The target is a DUF4219 domain-containing protein from Spodoptera exigua: MTTSSNGPYTMEKLKGTENYSTWKFSMKMVLIHEELWEYVEQETSDDKKGNKALARIALSVQPSVIPYIRTAKSAYEAWNNLKKKDVRRQRSMQKTRLTQEFVWN

The starting binder is a nanobody, numbered sequentially along its chain: QVQLVESGGGLVQAGGSLRLSCAASGSISDDNAMGWYRQAPGKQRELVAAINIDGLTAYADSVKGRFTISRDNAKNTVYLQMNSLKPGDTAVYYCNLDDLDEPSGLSYWGQGTQVTVSS

Predicted starting complex, target first:
């Protein structure tokens, strides 16, 4: 009954770029297990389960990350907001700062 | 494009073991997850096990302690060791690769391999 971390029940909260890849995998697995991934993968009209998925994502991030998902109206938007921040950081990495765009400001 | 080649399915007696393999080839992202889903007749496809490039794993509750997923990153190949098989494990098993580096967002699927566990 193990993941290579502390399991899906105690997954590390998203801090930023340094653990986004690990968080992304773990969070997806939790959402699949709870039958919530479909509400993250695309926009849906099921507000109850969609809001549950959004809440699960929000509970899995550090407070410094909340601003990037607070404006999201759906789990789909929240997930994609985080993805967009990571992509922009990767495009700016060759310039100077390996983690700064994803510093979650 | 990603191609997935599965092997290792078959018929086995309850309590027995099987090892599934799935090799991925093509344009594979640096950040991906590979794994196995299964679908029994009349049921929805369900996650069995998944593993990312760093070796972090996830398992369905019904297979924890009996199944072990592993991968060889150099070969882009995932393995599922299935021990203590039960008739309830009878299903078509699908290899899956998820590109975690969006924006492709695509999941790739094998053709499936039948696993049948006789009592």
């Amino acid at each position: 009954m193990t993941t290579s971390s502390n399991g899906p029940y105690t997954m590390e909260k998203l801090k930023g770029t340094e653990n986004y890849s690990t968080w992304k995998f773990s969070m997806k697995m939790v959402l699949i297990h709870e039958e919530l991934w479909e509400y993250v993968e695309q926009e849906t009209s099921d507000d109850k389960k969609g809001n549950k998925a959004l809440a699960r994502i929000a509970l899995s991030v550090q407070p410094s990350v909340i601003p990037y998902i607070r404006t999201a109206k759906s789990a789909y938007e929240a997930w994609n907001n985080l993805k967009k921040k990571d992509v922009r950081r990767q495009r700016s990495m060759q310039k100077t700062r390996l983690t700064q765009e994803f510093v979650w400001n | 494009q990603v191609q997935l080649v599965e092997s290792g399915g078959g018929l086995v007696q309850a309590g027995g073991s099987l090892r599934l393999s799935c090799a991925a080839s093509g344009s594979i992202s640096d950040d991906n997850a590979m794994g196995w889903y299964r679908q029994a007749p009349g049921k929805q496809r369900e996650l069995v096990a998944a593993i990312n490039i760093d070796g972090l794993t996830a398992y369905a509750d019904s297979v924890k302690g009996r199944f072990t997923i592993s991968r060889d990153n150099a070969k882009n190949t995932v393995y599922l060791q299935m021990n203590s098989l039960k008739p309830g494990d009878t299903a078509v098993y699908y290899c899956n690769l998820d590109d975690l580096d969006e924006p492709s967002g695509l999941s790739y699927w094998g053709q499936g391999t039948q696993v049948t566990v006789s009592s």

All structures and effects on binding described here come from computation, not experiment.

## Design 1: I51V and L56G

Making I51V and L56G together in CDR2 is predicted to impair binding severely. In the starting baseline, I51 only grazes the target's F25, while L56 rests against its T3, S5 and F25. Glycine removes that side chain and may loosen the loop, but there is no reliable model of the new complex to show which change matters.

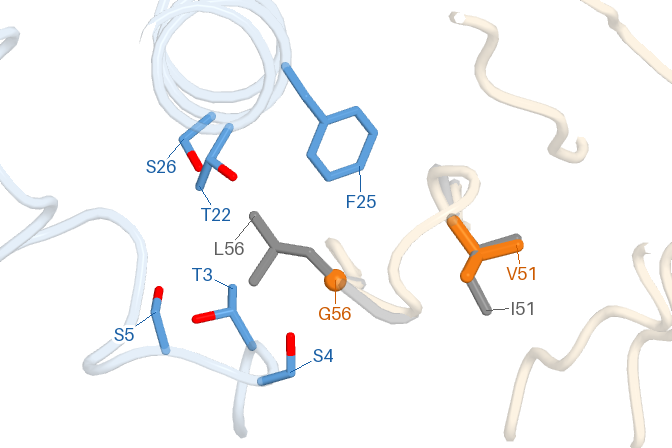
L56G and I51V are overlaid on the baseline pose near target T3, S5 and F25, with old side chains gray, new ones orange and target residues blue. These views use one predicted model apiece and draw its polar contacts as dashes; the text follows the consensus of the predictions, so the two can differ.

## Design 2: D31K, N52D and Y59V

D31K in CDR1, with N52D and Y59V in CDR2, is predicted to impair binding greatly. D31 hydrogen-bonds to target S21 and forms a salt bridge with K24, N52 lies against target F25, and Y59 brushes target T2. The variant cannot be placed with confidence. A lysine facing K24 could be repelled, though the other changes may also contribute.

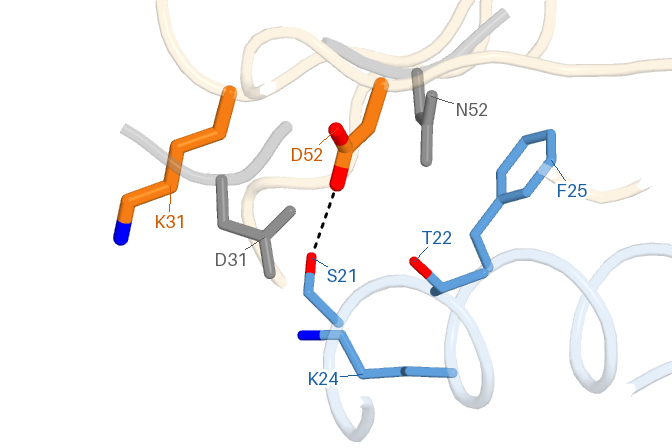
D31K and N52D appear beside target S21, K24 and F25.

## Design 3: A58V

The CDR2 change A58V is predicted to impair binding. Alanine's methyl group sits against target M29, and with valine no dependable pose emerges. A side chain that branches so close to the backbone may fit poorly here.

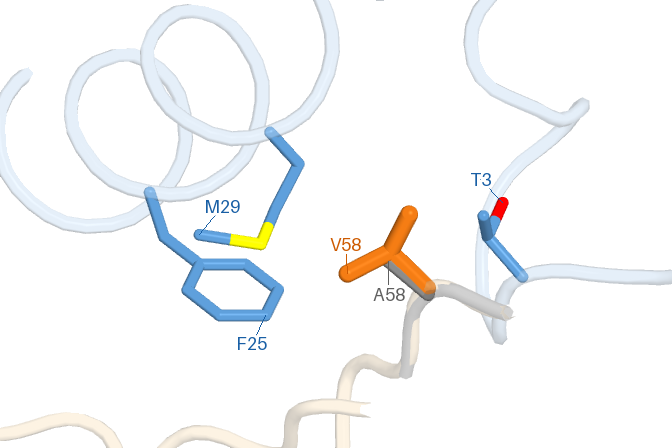
A58V is laid onto the baseline pose near target T3, F25 and M29.

## Design 4: N52L and G55I

N52L and G55I, both in CDR2, are predicted to impair binding sharply. N52 contacts the ring of target F25, while G55 hardly reaches target S4. The new arrangement is uncertain, but glycine allows backbone angles that isoleucine resists, so the loop may be distorted.

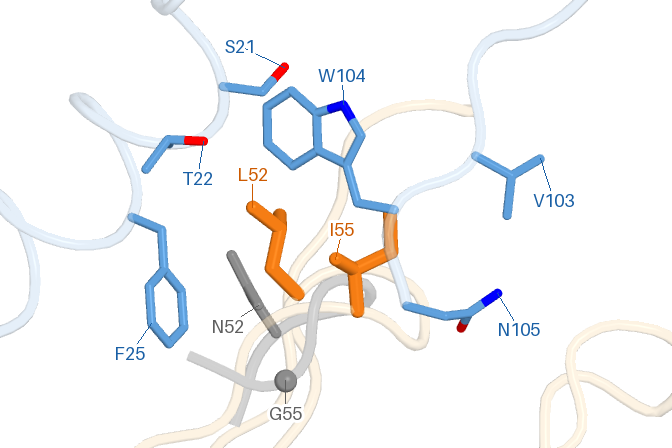
N52L and G55I are shown with target residues including S21, T22 and F25.

## Design 5: L100H and E102H

In CDR3, L100H and E102H leave predicted binding about the same. L100 has a backbone hydrogen bond to target K24 and leans on F25, whereas H100 simply rests against K24. Position 102 trades its salt bridge with target K83 for a backbone hydrogen bond, and binder K64 gains a hydrogen bond to target T2. Gains and losses may cancel, and the baseline stays.

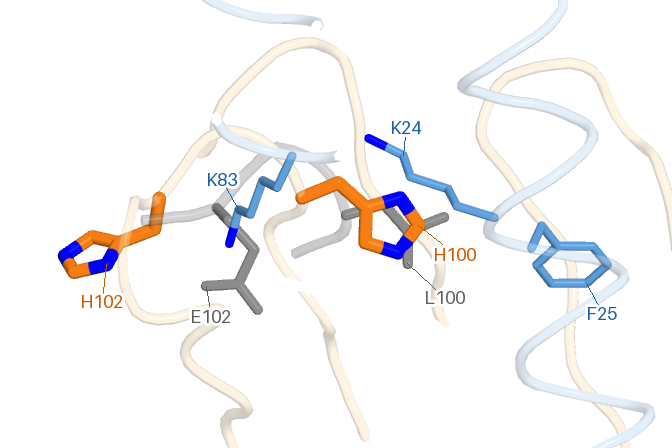
L100H and E102H appear with target K24, F25 and K83.

## Design 6: D98I and L100I

The CDR3 pair D98I and L100I is predicted to impair binding heavily. Isoleucine cannot reproduce the salt bridge from D98 to target K28, and its shape may disturb the contacts L100 makes with target K24 and F25. With no trustworthy pose, both explanations remain open.

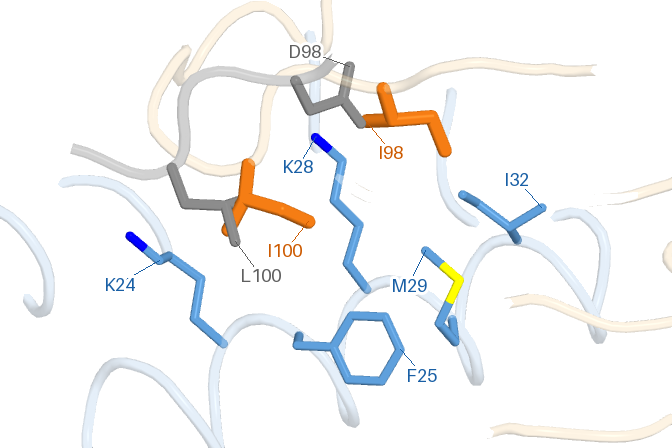
D98I and L100I are drawn near target K24, F25 and K28.

## Design 7: I51K

On its own, I51K in CDR2 is predicted to impair binding. I51 has only glancing contact with target F25, and the variant has no clear placement, so contacts do not explain the result. This position usually faces a nanobody's core, where a charge could be disruptive.

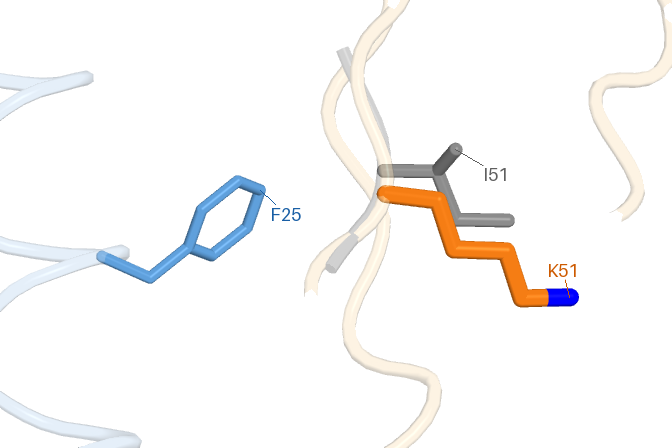
I51K is shown beside target F25.

## Design 8: L56I

L56I makes little difference to predicted binding and is not kept. Isoleucine still meets target F25 but gives up leucine's contacts with T3 and S5, and the salt bridge from binder E102 to target K83 disappears. Those lost contacts seem fairly dispensable.

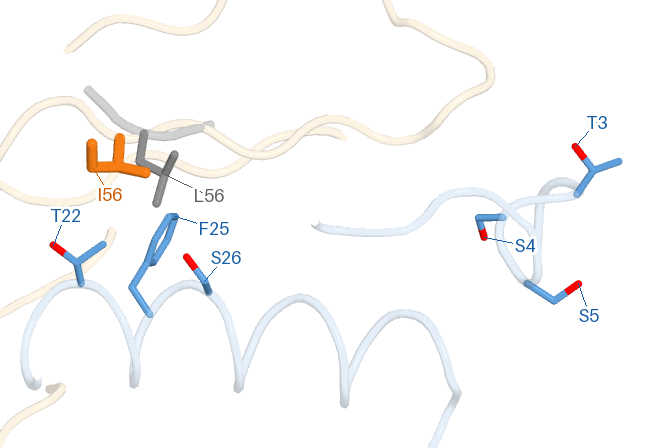
L56I appears with target T3, S5 and F25.

## Design 9: D98I

D98I alone is predicted to impair binding severely. It removes the carboxylate that pairs with target K28, and no convincing complex remains. This change is enough to produce a loss like that of design 6, probably because the lysine now faces a hydrocarbon in place of an opposite charge.

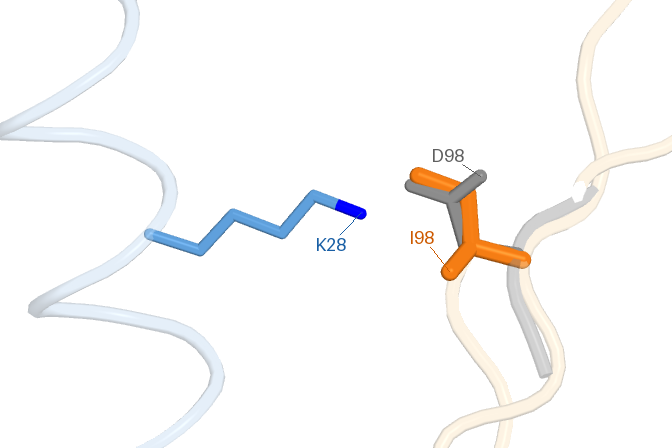
D98I is overlaid on the baseline pose next to target K28.

## Design 10: L56E and D98Q

Combining L56E with D98Q is predicted to impair binding greatly. Glutamate puts a charge where leucine covers target F25, while glutamine is polar but cannot form a salt bridge with target K28. Either could explain why the model finds no settled pose.

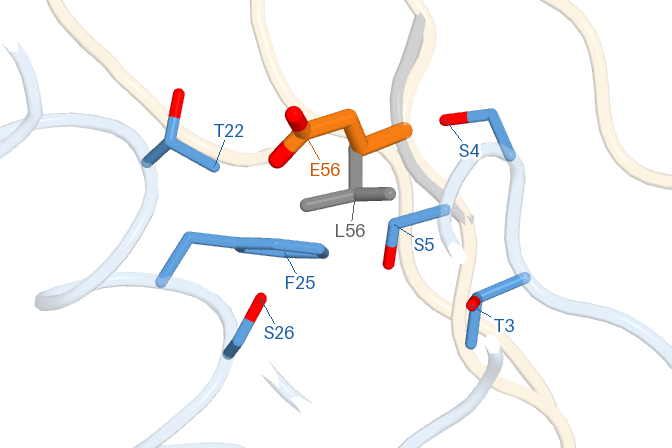
L56E is laid onto the baseline pose near target T3, S5 and F25.

## Design 11: D101N

D101N in CDR3 is predicted to improve binding. The aspartate only skims target K24, whereas the asparagine makes a backbone hydrogen bond with target K83. Removing one charge from a run of acidic residues may help the loop settle against the target. This design becomes the baseline.

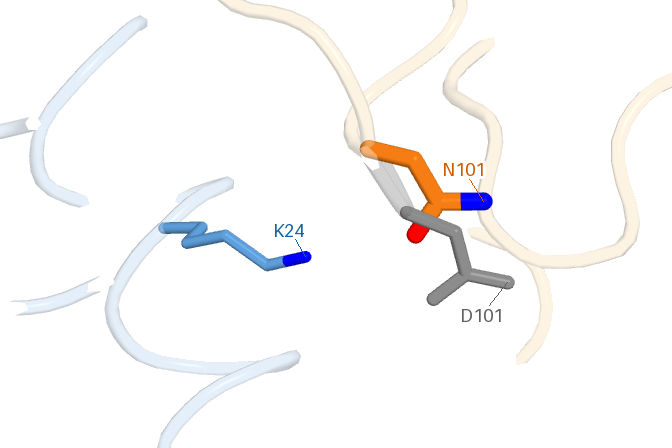
D101N is shown beside target K24.

## Design 12: D98T, L100K and N101T

Together, D98T, L100K and N101T are predicted to impair binding sharply. In the baseline, D98 pairs with target K28, L100 meets target K24 and F25, and N101 bonds to target K83. The variant's pose is unresolved, but removing an acid and adding a lysine plausibly suits this lysine-rich surface poorly.

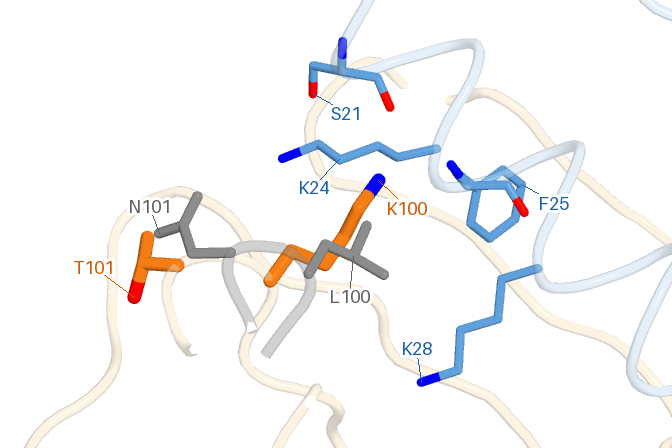
L100K and N101T are overlaid on the baseline pose near target K24, F25 and K28.

## Design 13: A58D and S104P

A58D in CDR2 and S104P in CDR3 are predicted to improve binding. Where A58 touches target F25 and M29, D58 lies against M29 and H33 and hydrogen-bonds to N6 and H33. Proline extends position 104 from target E41 alone to W37, V40 and W79 as well.

The binder shifts, costing E102 its salt bridge with target K83 and P103 its contacts with target W37 and W79. The new contacts apparently outweigh these losses, though this design cannot divide the credit. Both changes enter the baseline.

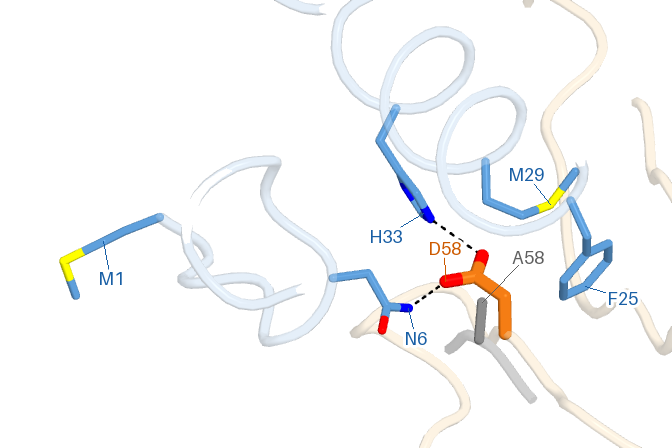
A58D appears with target N6, F25, M29 and H33.

## Design 14: D58E

Lengthening the side chain with D58E is predicted to impair binding. Glutamate still touches target M29 but loses the hydrogen bonds to N6 and H33, along with the packing against H33. Since the charge is the same, aspartate's shorter reach probably matters.

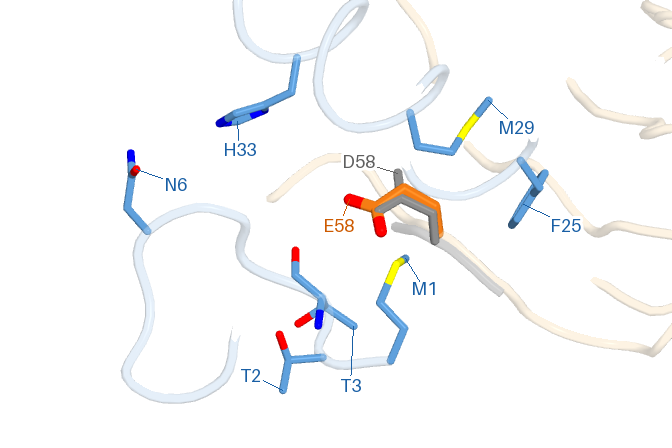
D58E is drawn near target N6, M29 and H33.

## Design 15: N52T and Y59K

The CDR2 changes N52T and Y59K are predicted to impair binding heavily. In the baseline, N52 sits against target F25 and Y59 just brushes target H33. Branched threonine may fit the F25 ring badly, but the variant has no reliable pose, and the lysine could also be responsible.

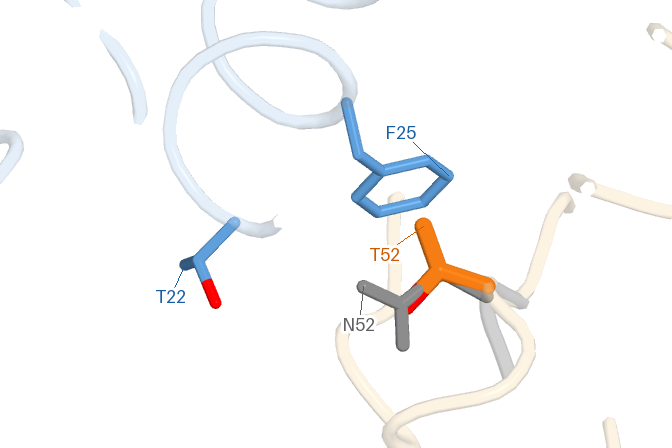
N52T is laid onto the baseline pose beside target T22 and F25.

## Design 16: Y59H and P104S

With Y59H and P104S, predicted binding is essentially unchanged. H59 has no lasting target contact, and serine keeps only target E41 from proline's patch. In exchange, binder N101 hydrogen-bonds to target K24, E102 regains target K83, and P103 returns to target W37. CDR3 seems to have two comparable arrangements, which hints that A58D drives the gain in design 13. The baseline stays as it is.

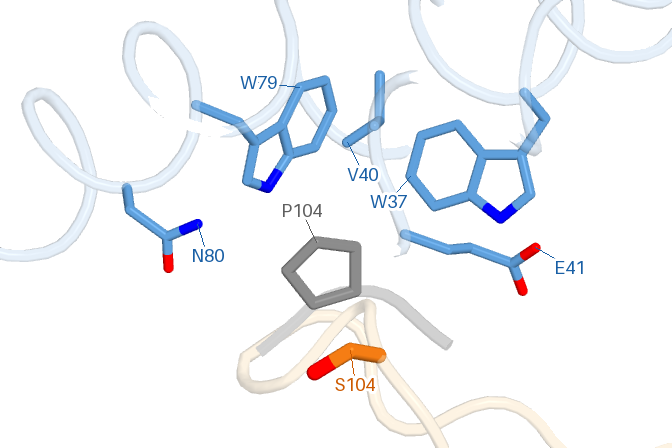
P104S appears with target W37, V40, E41 and W79.

## Design 17: P103W

P103W in CDR3 is predicted to leave binding much as it is. Proline scarcely reaches target N80 and K83, while tryptophan lies against both, plus Y76 and W79. However, binder P104 loses target V40 and W79, so the large ring may gain contact at its neighbor's expense. The change is not carried forward.

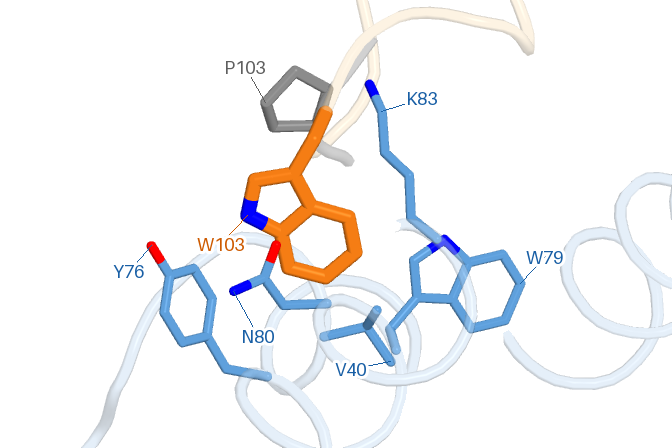
P103W is shown among target Y76, W79, N80 and K83.

## Design 18: D54Q, Y59H and P104S

D54Q in CDR2, combined with Y59H and P104S, is predicted to improve binding. D54 only grazes target S21 and T22, whereas Q54 hydrogen-bonds to S21 and rests against T22. The other two changes give the same contacts as in design 16, where they are neutral together, so the gain points to D54Q. Glutamine's extra length probably brings its amide within reach of the serine. All three changes are kept.

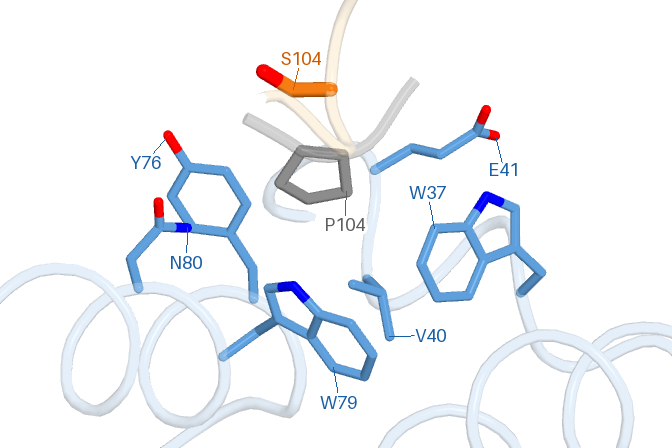
P104S is drawn near target W37, V40, E41 and W79.

## The resulting nanobody

Design 18 is the best overall: QVQLVESGGGLVQAGGSLRLSCAASGSISDDNAMGWYRQAPGKQRELVAAINIQGLTDHADSVKGRFTISRDNAKNTVYLQMNSLKPGDTAVYYCNLDDLNEPSGLSYWGQGTQVTVSS

It differs from the start by D54Q, A58D, Y59H and D101N, with position 104 back to serine. Together these changes are predicted to improve binding greatly, although confidence in the modelled interface is only moderate.

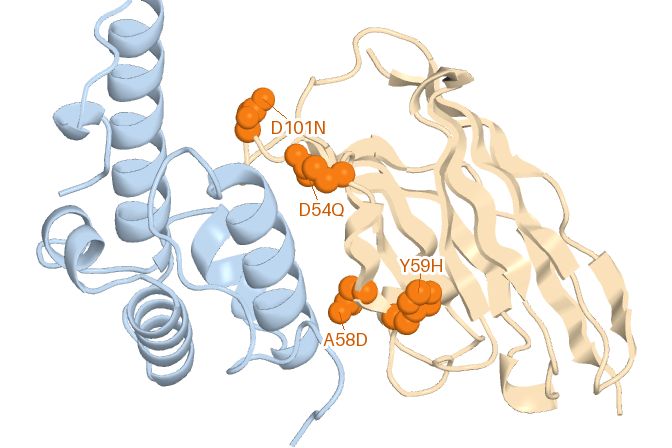
The final complex has the target in pale blue and the binder in pale orange, with side chains that differ from the start as orange spheres.

## What this target wants

The predictions favor a binder that covers target F25 and M29 and offers acids to the nearby lysines. Binder A33, A50, N52, L56 and L100 surround F25, with isoleucine also tolerated at 56. The clearest requirement is D98 opposite target K28, since every design that removes this acid fares far worse. D31 pairs similarly with target K24, though it is never changed alone.

Around that center, the predictions favor polar side chains of suitable length and charge: glutamine at 54 for target S21, aspartate at 58 for target H33, and asparagine at 101 for target K24 and K83. Binder positions 102 to 104 are more forgiving, and extra bulk there brings no clear benefit.

The changes to avoid are a neutral residue at 98, valine or glutamate at 58, and lysine at 51. Reversing the charge at 31, replacing N52, and putting glycine or glutamate at 56 also look unfavorable, although that evidence comes only from combined changes.